# Mutating a minibinder against an ABC transporter domain

The target is an ABC transporter domain-containing protein from the Terrabacteria group.

Target sequence: MSIEVKHVTKHIRGVTILDDVSLSVSNGAIAAIAGPNGSGKTMLMRLIAGLITPDKGSVVVDGATIGIDRAFPESMGILIESPQFLSAYTGRMNLCLLASIRDKVGGEAIDKVLEEVGLRKDDKRPFRKYSLGMKQRLGLAAAVLESPSVLLLDEPSNALDRDGVRMLRRLILKERERGAAVLWACHDRELMESLSDEVYYLAEGHIDGHEIFAGRGLS

Starting binder sequence: MKEVKKKAKKYVEKYVEDPEDKKKALDNIDTVIDVKGITSFEEFLKLVEKLYKKIKKKLGKKAVKKEKLLGIAAVLIPQLKNFALASFLLN

Predicted starting complex, target first:
């Protein structure tokens, strides 16, 4: 089990944001979190990523308890909220900087992921001149760049046109095929249900439903 | 805690050239210091130095000034939503 959220409760300034939340995502599975804005979806993803800690319960990623065995998961890609990059640098240079942190991938992988998300590797424009759709595509590129074991995507279809949504489908399916555990939030119900193996319904900090879809058909 | 935050902000003001990146860094640095439990300015500088060395190795060829690289390092520290940075700086 790649992601296990076990009876997690989180309070922020005395307000309960998540209350006894449990879910799990297997390797090579796509799970969605569905629910309205303010239901706790982004907060739950932050907990799994190790960006905040639970007040009760635990989060286990790839066998490690987050906040006890490790501060952050060992192998994770995330796109939560608006992507952040250096405003004065090109998309390619931003990915080069990120790749240099752990030295696991080089220019060939960077160029490949740019192509996969539909961005030109030779685009001379700085990030601040990117359209919202281009910014989202660069965020997706960064999230998958190092072939993560776990992928967390919060509303990744935002700002994407129809071609962008087709790209996003291919990207998510490729990551699942590679064996990643994918947890995502998507307000587009048709897209969410067509891609996801299962859906957890989150309302006011509680899981109030869980739906499992039949195995993926060929597409 | 207040002293660390004040000194870190002065560092950002000094080394970050791009106004948009400077504003983002200033807006987020307090949260990063709190979340990571950075208790002294020396700890903050160690993170800057650690990241600077990685950036210099990749970008610091001929014409890039050290001060510019320190500014880039200072902007990247508040970007914890980028997992590579969070993992590198905190694990």

All structures and outcomes here are computed rather than measured, with each effect drawn from a comparison of predicted interfaces.

## Round 1: K68A+K81F+N82W

In binder helix 4, Lys68 grazes target Tyr89, Lys81 forms a salt bridge with target Glu81, and Asn82 rests on target Leu98. Should these mutations be made, recognition is predicted to deteriorate, so the starting design stays.

The pose shifts, Ala68 and Phe81 hold no steady contact, and Trp82 meets target Leu51 and Phe72. The lost salt bridge may contribute.

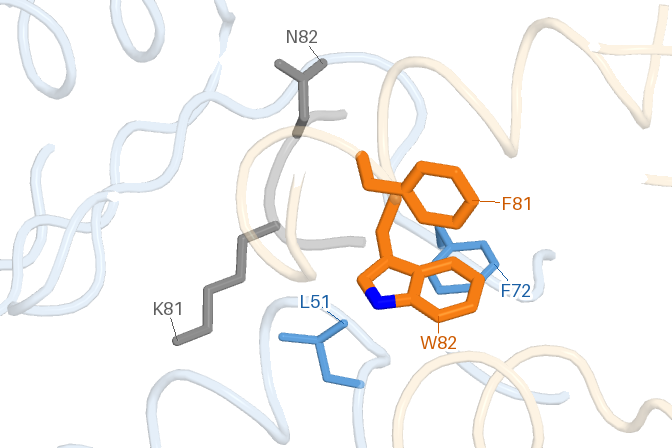
K81F+N82W near target Leu51 and Phe72, with the old binder laid onto the new pose (old side chains gray, new orange, target residues blue). Each close-up shows one of several predicted models, with close polar atoms joined by dashes; some don't hold up in repeat predictions, and the text doesn't count them.

## Round 2: D18N

Asp18, in a binder loop, forms a salt bridge with target Arg128. With the starting design as the baseline, D18N sharply lowers predicted affinity and is dropped.

Asn18 only brushes target Ser87. Asparagine keeps the size of aspartate without its charge, which suggests that charge is what matters here.

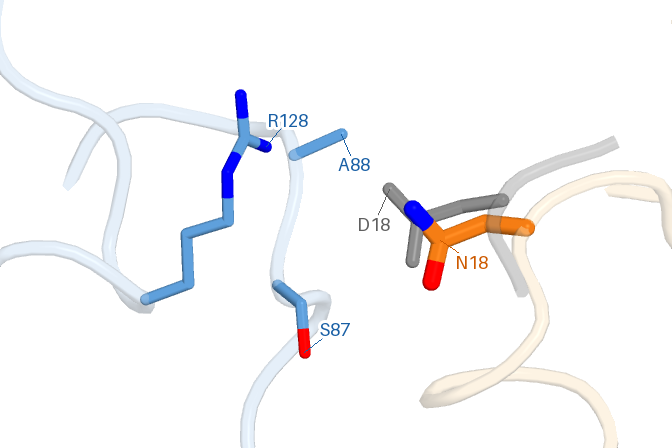
D18N beside target Ser87, Ala88 and Arg128.

## Round 3: F83H

Phe83, in binder helix 4, lies against target Phe72 through Met76, and Ile78. The prediction for F83H: essentially no change in binding, and Phe83 stays.

His83 instead meets target Phe85 and Leu98 and hydrogen-bonds to the backbone of target Gln84. One set of contacts seems to compensate for the other.

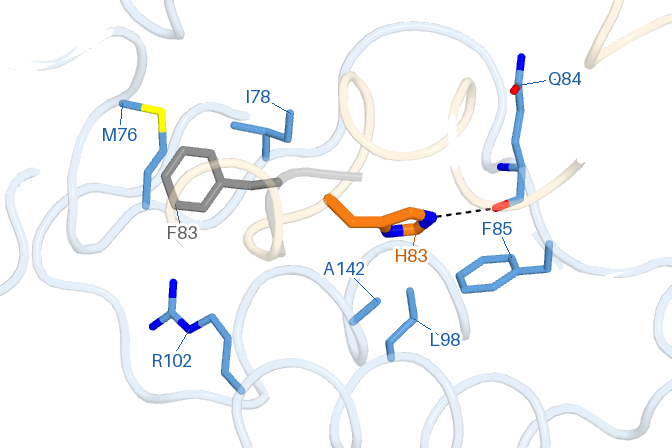
F83H among target Met76, Ile78, Gln84, Phe85 and Leu98.

## Round 4: I72K+L90M+N91Y

Ile72, in binder helix 4, touches target Leu86 and Tyr89. At the binder's tail, Leu90 and Asn91 contact target Phe72, and Asn91 hydrogen-bonds to the target backbone at Ala71 and Phe72. As I read the prediction, this set is a large loss for binding, and it is discarded.

No reliable pose emerges. A charge in place of the nonpolar Ile72 is a plausible but unisolated cause.

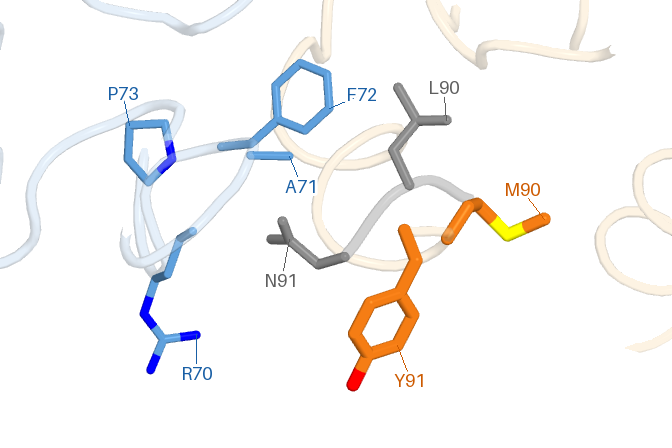
L90M+N91Y laid onto the earlier design's pose, near target Ala71, Phe72 and Pro73.

## Round 5: L51M

Binder Leu51, in helix 3, just reaches target Ile101. Should L51M be made, recognition is expected to deteriorate, so leucine stays.

Met51 settles against Ile101, but the pose shifts: binder Asn82 leaves target Leu98, and binder Phe83 trades target Phe72 for Leu98. The longer side chain may gain its contact at the expense of the overall fit.

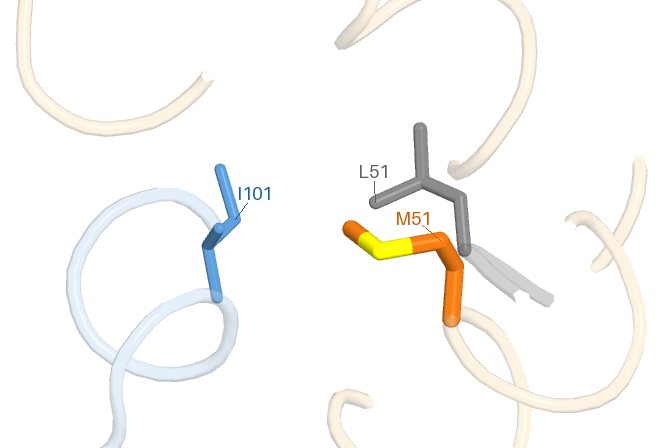
Binder mutation L51M beside target Ile101.

## Round 6: K53N+Q79L+N82Q

Lys53, in binder helix 3, has no steady target contact. In helix 4, Gln79 touches target Gln84 and Asn82 touches target Leu98. With the starting design as the baseline, these mutations raise predicted affinity, and all three are carried forward.

Leu79 contacts target Gln84 and Phe85, and Gln82 hydrogen-bonds to the Gln84 backbone. Binder Phe83 moves from target Phe72 to Phe85, Leu98 and Ala142. Better nonpolar packing and glutamine's longer reach may both help, though no single mutation can be credited.

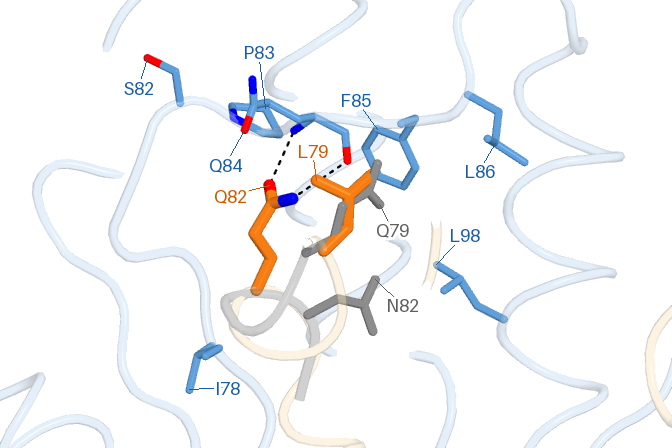
Q79L+N82Q near target Gln84, Phe85, Leu86 and Leu98.

## Round 7: D21T+A84Y+S87Q

Asp21, in binder helix 2, touches target Leu86 and hydrogen-bonds to target Ser87. Binder loop residue Ala84 sits on target Met76 and Ile78, its backbone bonded to target Arg102. Binder Ser87, in helix 5, touches target Phe72. The prediction for this trio: a far worse binder, which is not kept.

The binder cannot be placed with confidence. Threonine may fail to replace the Asp21 hydrogen bonds, or tyrosine may overfill the space around Ala84.

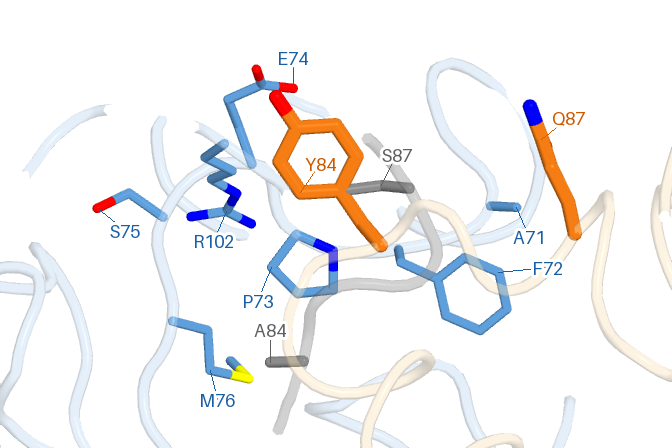
A84Y+S87Q laid onto the earlier design's pose, near target Phe72, Met76 and Arg102.

## Round 8: L47F+K81E+F83R

Leu47, in binder helix 3, makes no lasting target contact, Lys81 skims target Leu51 and Ile78, and Phe83 nestles among target Phe85, Leu98 and Ala142. The way I see it, this set is a large predicted loss for binding, and it is set aside.

Glu81 gains a salt bridge with target Arg46, and Arg83 bonds to the backbone of target Gln84. Yet Arg83 brings a charge against nonpolar side chains, and binder Ala84 loses target Ile78 and Arg102. These costs may outweigh the new bonds.

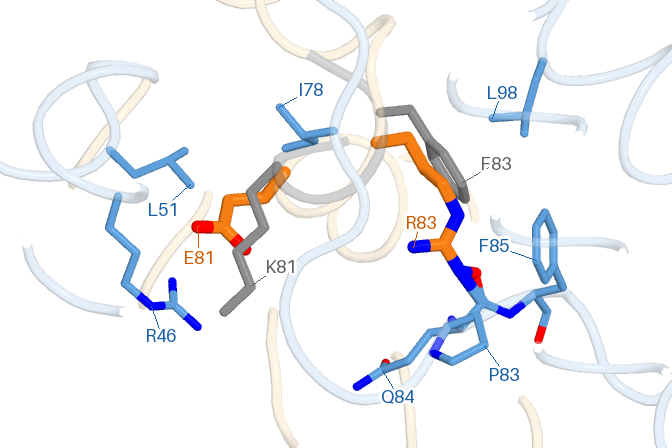
K81E+F83R near target Arg46, Leu51, Gln84, Phe85 and Leu98.

## Round 9: E20S+Q82Y+S87M

Glu20, in binder helix 2, pairs with target Arg128 and hydrogen-bonds to target Ser87. Binder Gln82 bonds to target Gln84, and binder Ser87 touches target Phe72. Should these mutations be made, predicted recognition will deteriorate greatly, so none is retained.

Ser20 keeps the hydrogen bond but not the salt bridge, Tyr82 touches Gln84 without bonding, and Met87 stays on Phe72. The missing polar interactions probably contribute.

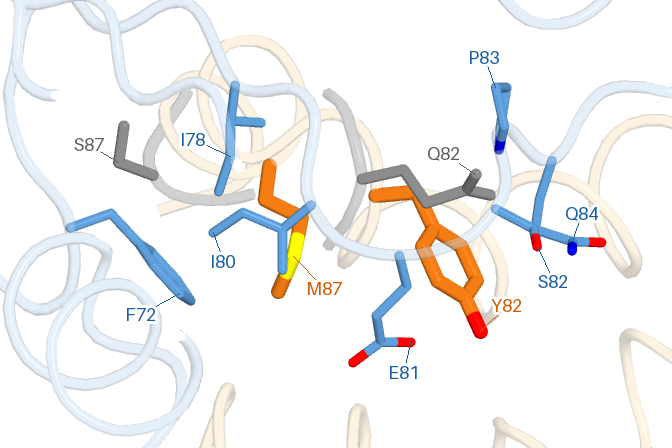
Q82Y+S87M near target Phe72, Ile78 and Gln84.

## Round 10: K62W+K68M+A86L

Binder loop residue Lys62 has no steady partner, Lys68 grazes target Tyr89, and Ala86, in helix 5, rests on target Phe72. With the best design so far as the baseline, this combination greatly lowers predicted affinity and is dropped.

Trp62 reaches target Met93, Met68 holds no contact, and Leu86 remains on Phe72. The interface mostly gains contacts, so these do not explain the result.

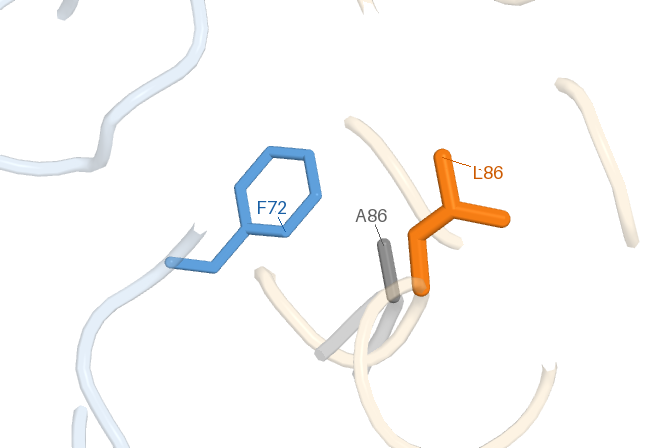
A86L beside target Phe72.

## Round 11: K81N+Q82N+F88Y

Binder Lys81 skims target Leu51 and Ile78, Gln82 bonds to target Gln84, and Phe88, in helix 5, lies against target Ile101 and Arg102. The computed verdict on this set: a worse binder, not carried forward.

Asn81 contacts target Leu51 and Tyr88 keeps its partners, but Asn82 loses the hydrogen bond, as does binder Ala84 with Arg102. Asparagine may be too short at position 82, a reading consistent with round 6.

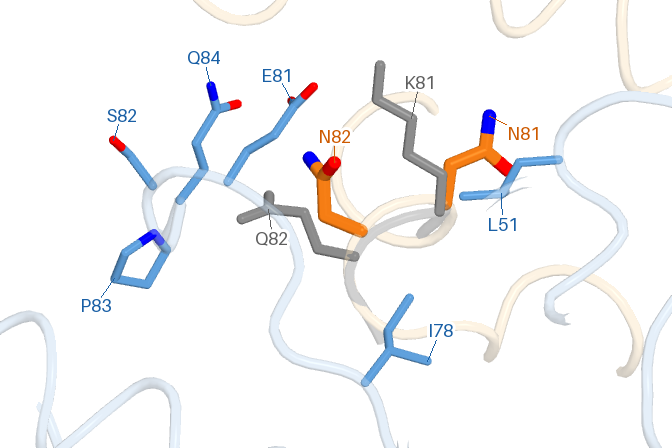
K81N+Q82N near target Leu51, Ile78 and Gln84.

## Round 12: V35Y+K36R+L85F

In binder helix 2, Val35 touches target Phe72 and Lys36 has no steady contact. Leu85, in helix 5, meets target Leu98 and Arg102. As I read the prediction, this set is a non-event for binding, and it is not adopted.

Tyr35 moves to target Leu51 and Ile52, Arg36 takes over Phe72, and binder Phe85 adds target Ile101 and Glu146. Binder Ala84 loses target Ile78, so gains and losses may cancel.

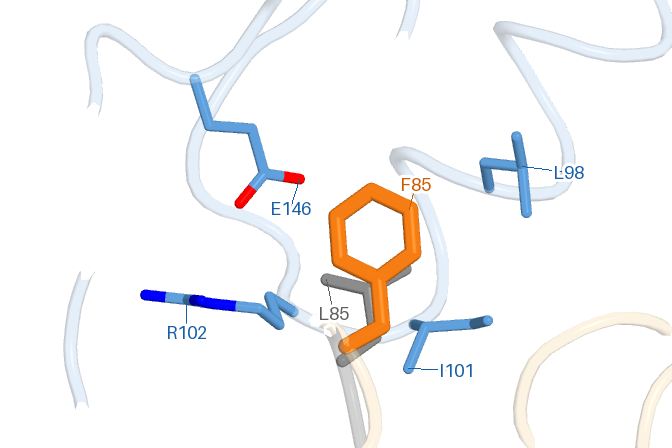
L85F among target Leu98, Ile101, Arg102 and Glu146.

## Round 13: D18L

Binder Asp18 still pairs with target Arg128. Should D18L be made, recognition is predicted to deteriorate severely, so aspartate stays.

No dependable pose is found. Both a neutral amide and a hydrocarbon now fare far worse than aspartate, strengthening the inference that this position needs its negative charge.

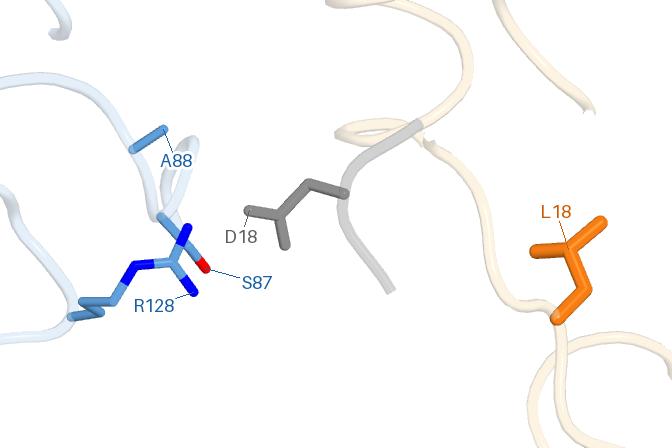
D18L laid onto the earlier design's pose, beside target Ser87, Ala88 and Arg128.

## Round 14: A84P

Ala84, between binder helices 4 and 5, touches target Met76 and Ile78 and makes a backbone hydrogen bond to target Arg102. Against the best design so far, A84P lowers predicted affinity and is discarded.

Pro84 keeps only Ile78, and binder Leu85 loses target Leu98. Proline's ring restricts the backbone and probably distorts this short connection.

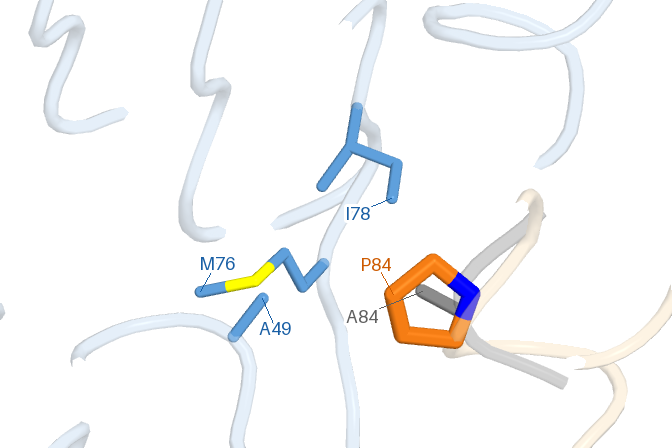
A84P near target Ala49, Met76 and Ile78.

## Round 15: L90E

Leu90, in the binder's tail, has no steady target contact in the best design so far. The prediction for L90E: a better binder, and the mutation is carried forward.

Glu90 lies against target Phe72. Binder Asp21 and Lys58 gain hydrogen bonds to the target backbone at Ala88 and Val105, respectively, while a few contacts lapse, including binder Val35 with Phe72. Glutamate forms no salt bridge with the target, and may simply suit a partly exposed tail better than leucine.

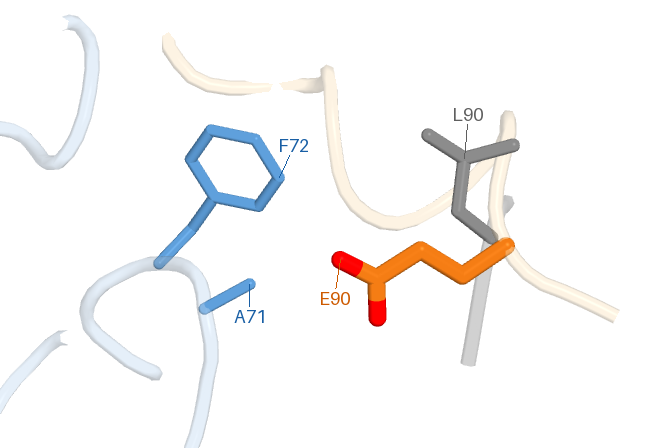
L90E beside target Ala71 and Phe72.

## Round 16: A86W

Binder Ala86 rests on target Phe72. The way I see it, A86W is a predicted loss for binding, and alanine stays.

Trp86 still touches Phe72, but in helix 3 binder Lys54 loses target Ile101 and Lys58 loses its bond to target Val105. The bulky ring may nudge the binder out of position, which would also fit A86L in round 10.

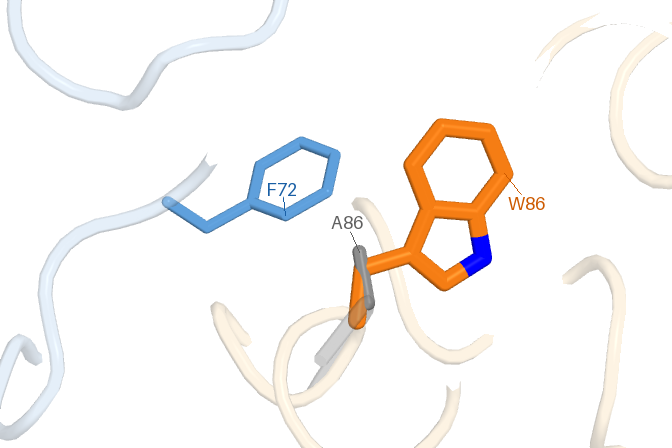
A86W beside target Phe72.

## Round 17: Y11F+I55V+F83H

Tyr11, in binder helix 1, has no steady target contact. Ile55, in helix 3, touches target Leu97, and Phe83 sits among target Phe85, Leu98 and Ala142. Should these mutations be made, recognition is expected to deteriorate, so they are dropped.

Val55 keeps Leu97, while His83 bonds to the backbone of target Gln84 but loses Ala142. F83H is neutral in round 3, so either it costs more now that Phe83 occupies this nonpolar patch, or the other mutations are responsible.

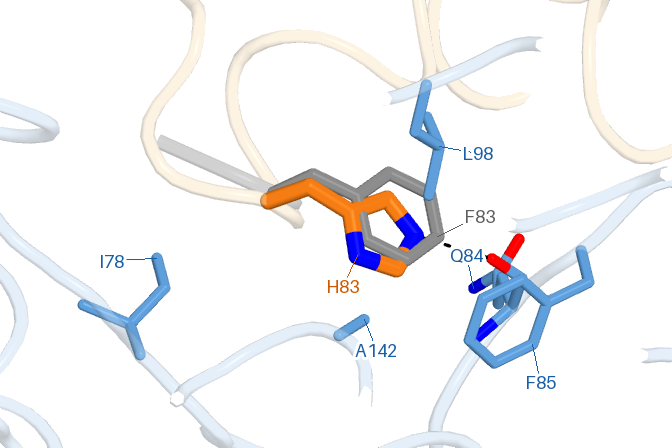
F83H near target Gln84, Phe85, Leu98 and Ala142.

## What this target wants from a binder

The best design overall comes from round 15. It carries K53N+Q79L+N82Q+L90E, has a confidently modelled interface, and is predicted to bind far better than the start.

Final binder sequence: MKEVKKKAKKYVEKYVEDPEDKKKALDNIDTVIDVKGITSFEEFLKLVEKLYNKIKKKLGKKAVKKEKLLGIAAVLIPLLKQFALASFLEN

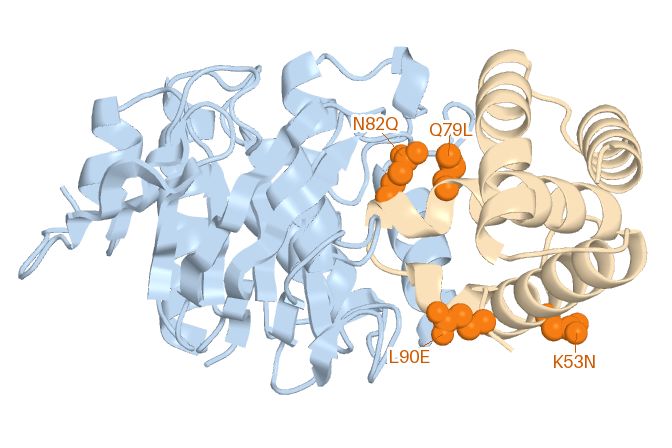
The final complex, with the target pale blue, the binder pale orange and side chains that differ from the start as orange spheres.

The predictions favor an acidic cluster on the binder: Asp18 and Glu20 pair with target Arg128, while Asp21 bonds to the target backbone at Ser87 and Ala88. The evidence is strongest for Asp18, whose replacements are tested alone.

They also favor a nonpolar center. Binder Leu51, Ile55, Ile72, Val75, Leu76, Leu80, Leu85 and Phe88 cover target Leu86, Leu97, Leu98 and Ile101, and binder Phe83 fits against target Phe85, Leu98 and Ala142. Beside target Gln84, binder Leu79 and Gln82 are favored, though only as part of a combination. Near target Phe72, the preference is for a small residue at binder position 86 and glutamate over leucine at 90.

The predictions argue against neutralizing binder Asp18, or placing proline at 84 or tryptophan at 86. Combined mutations suggest, less firmly, avoiding positive charge at binder positions 72 and 83 and bulk at 84. An added contact alone is a poor guide, since several variants gain one and are still predicted to bind less well.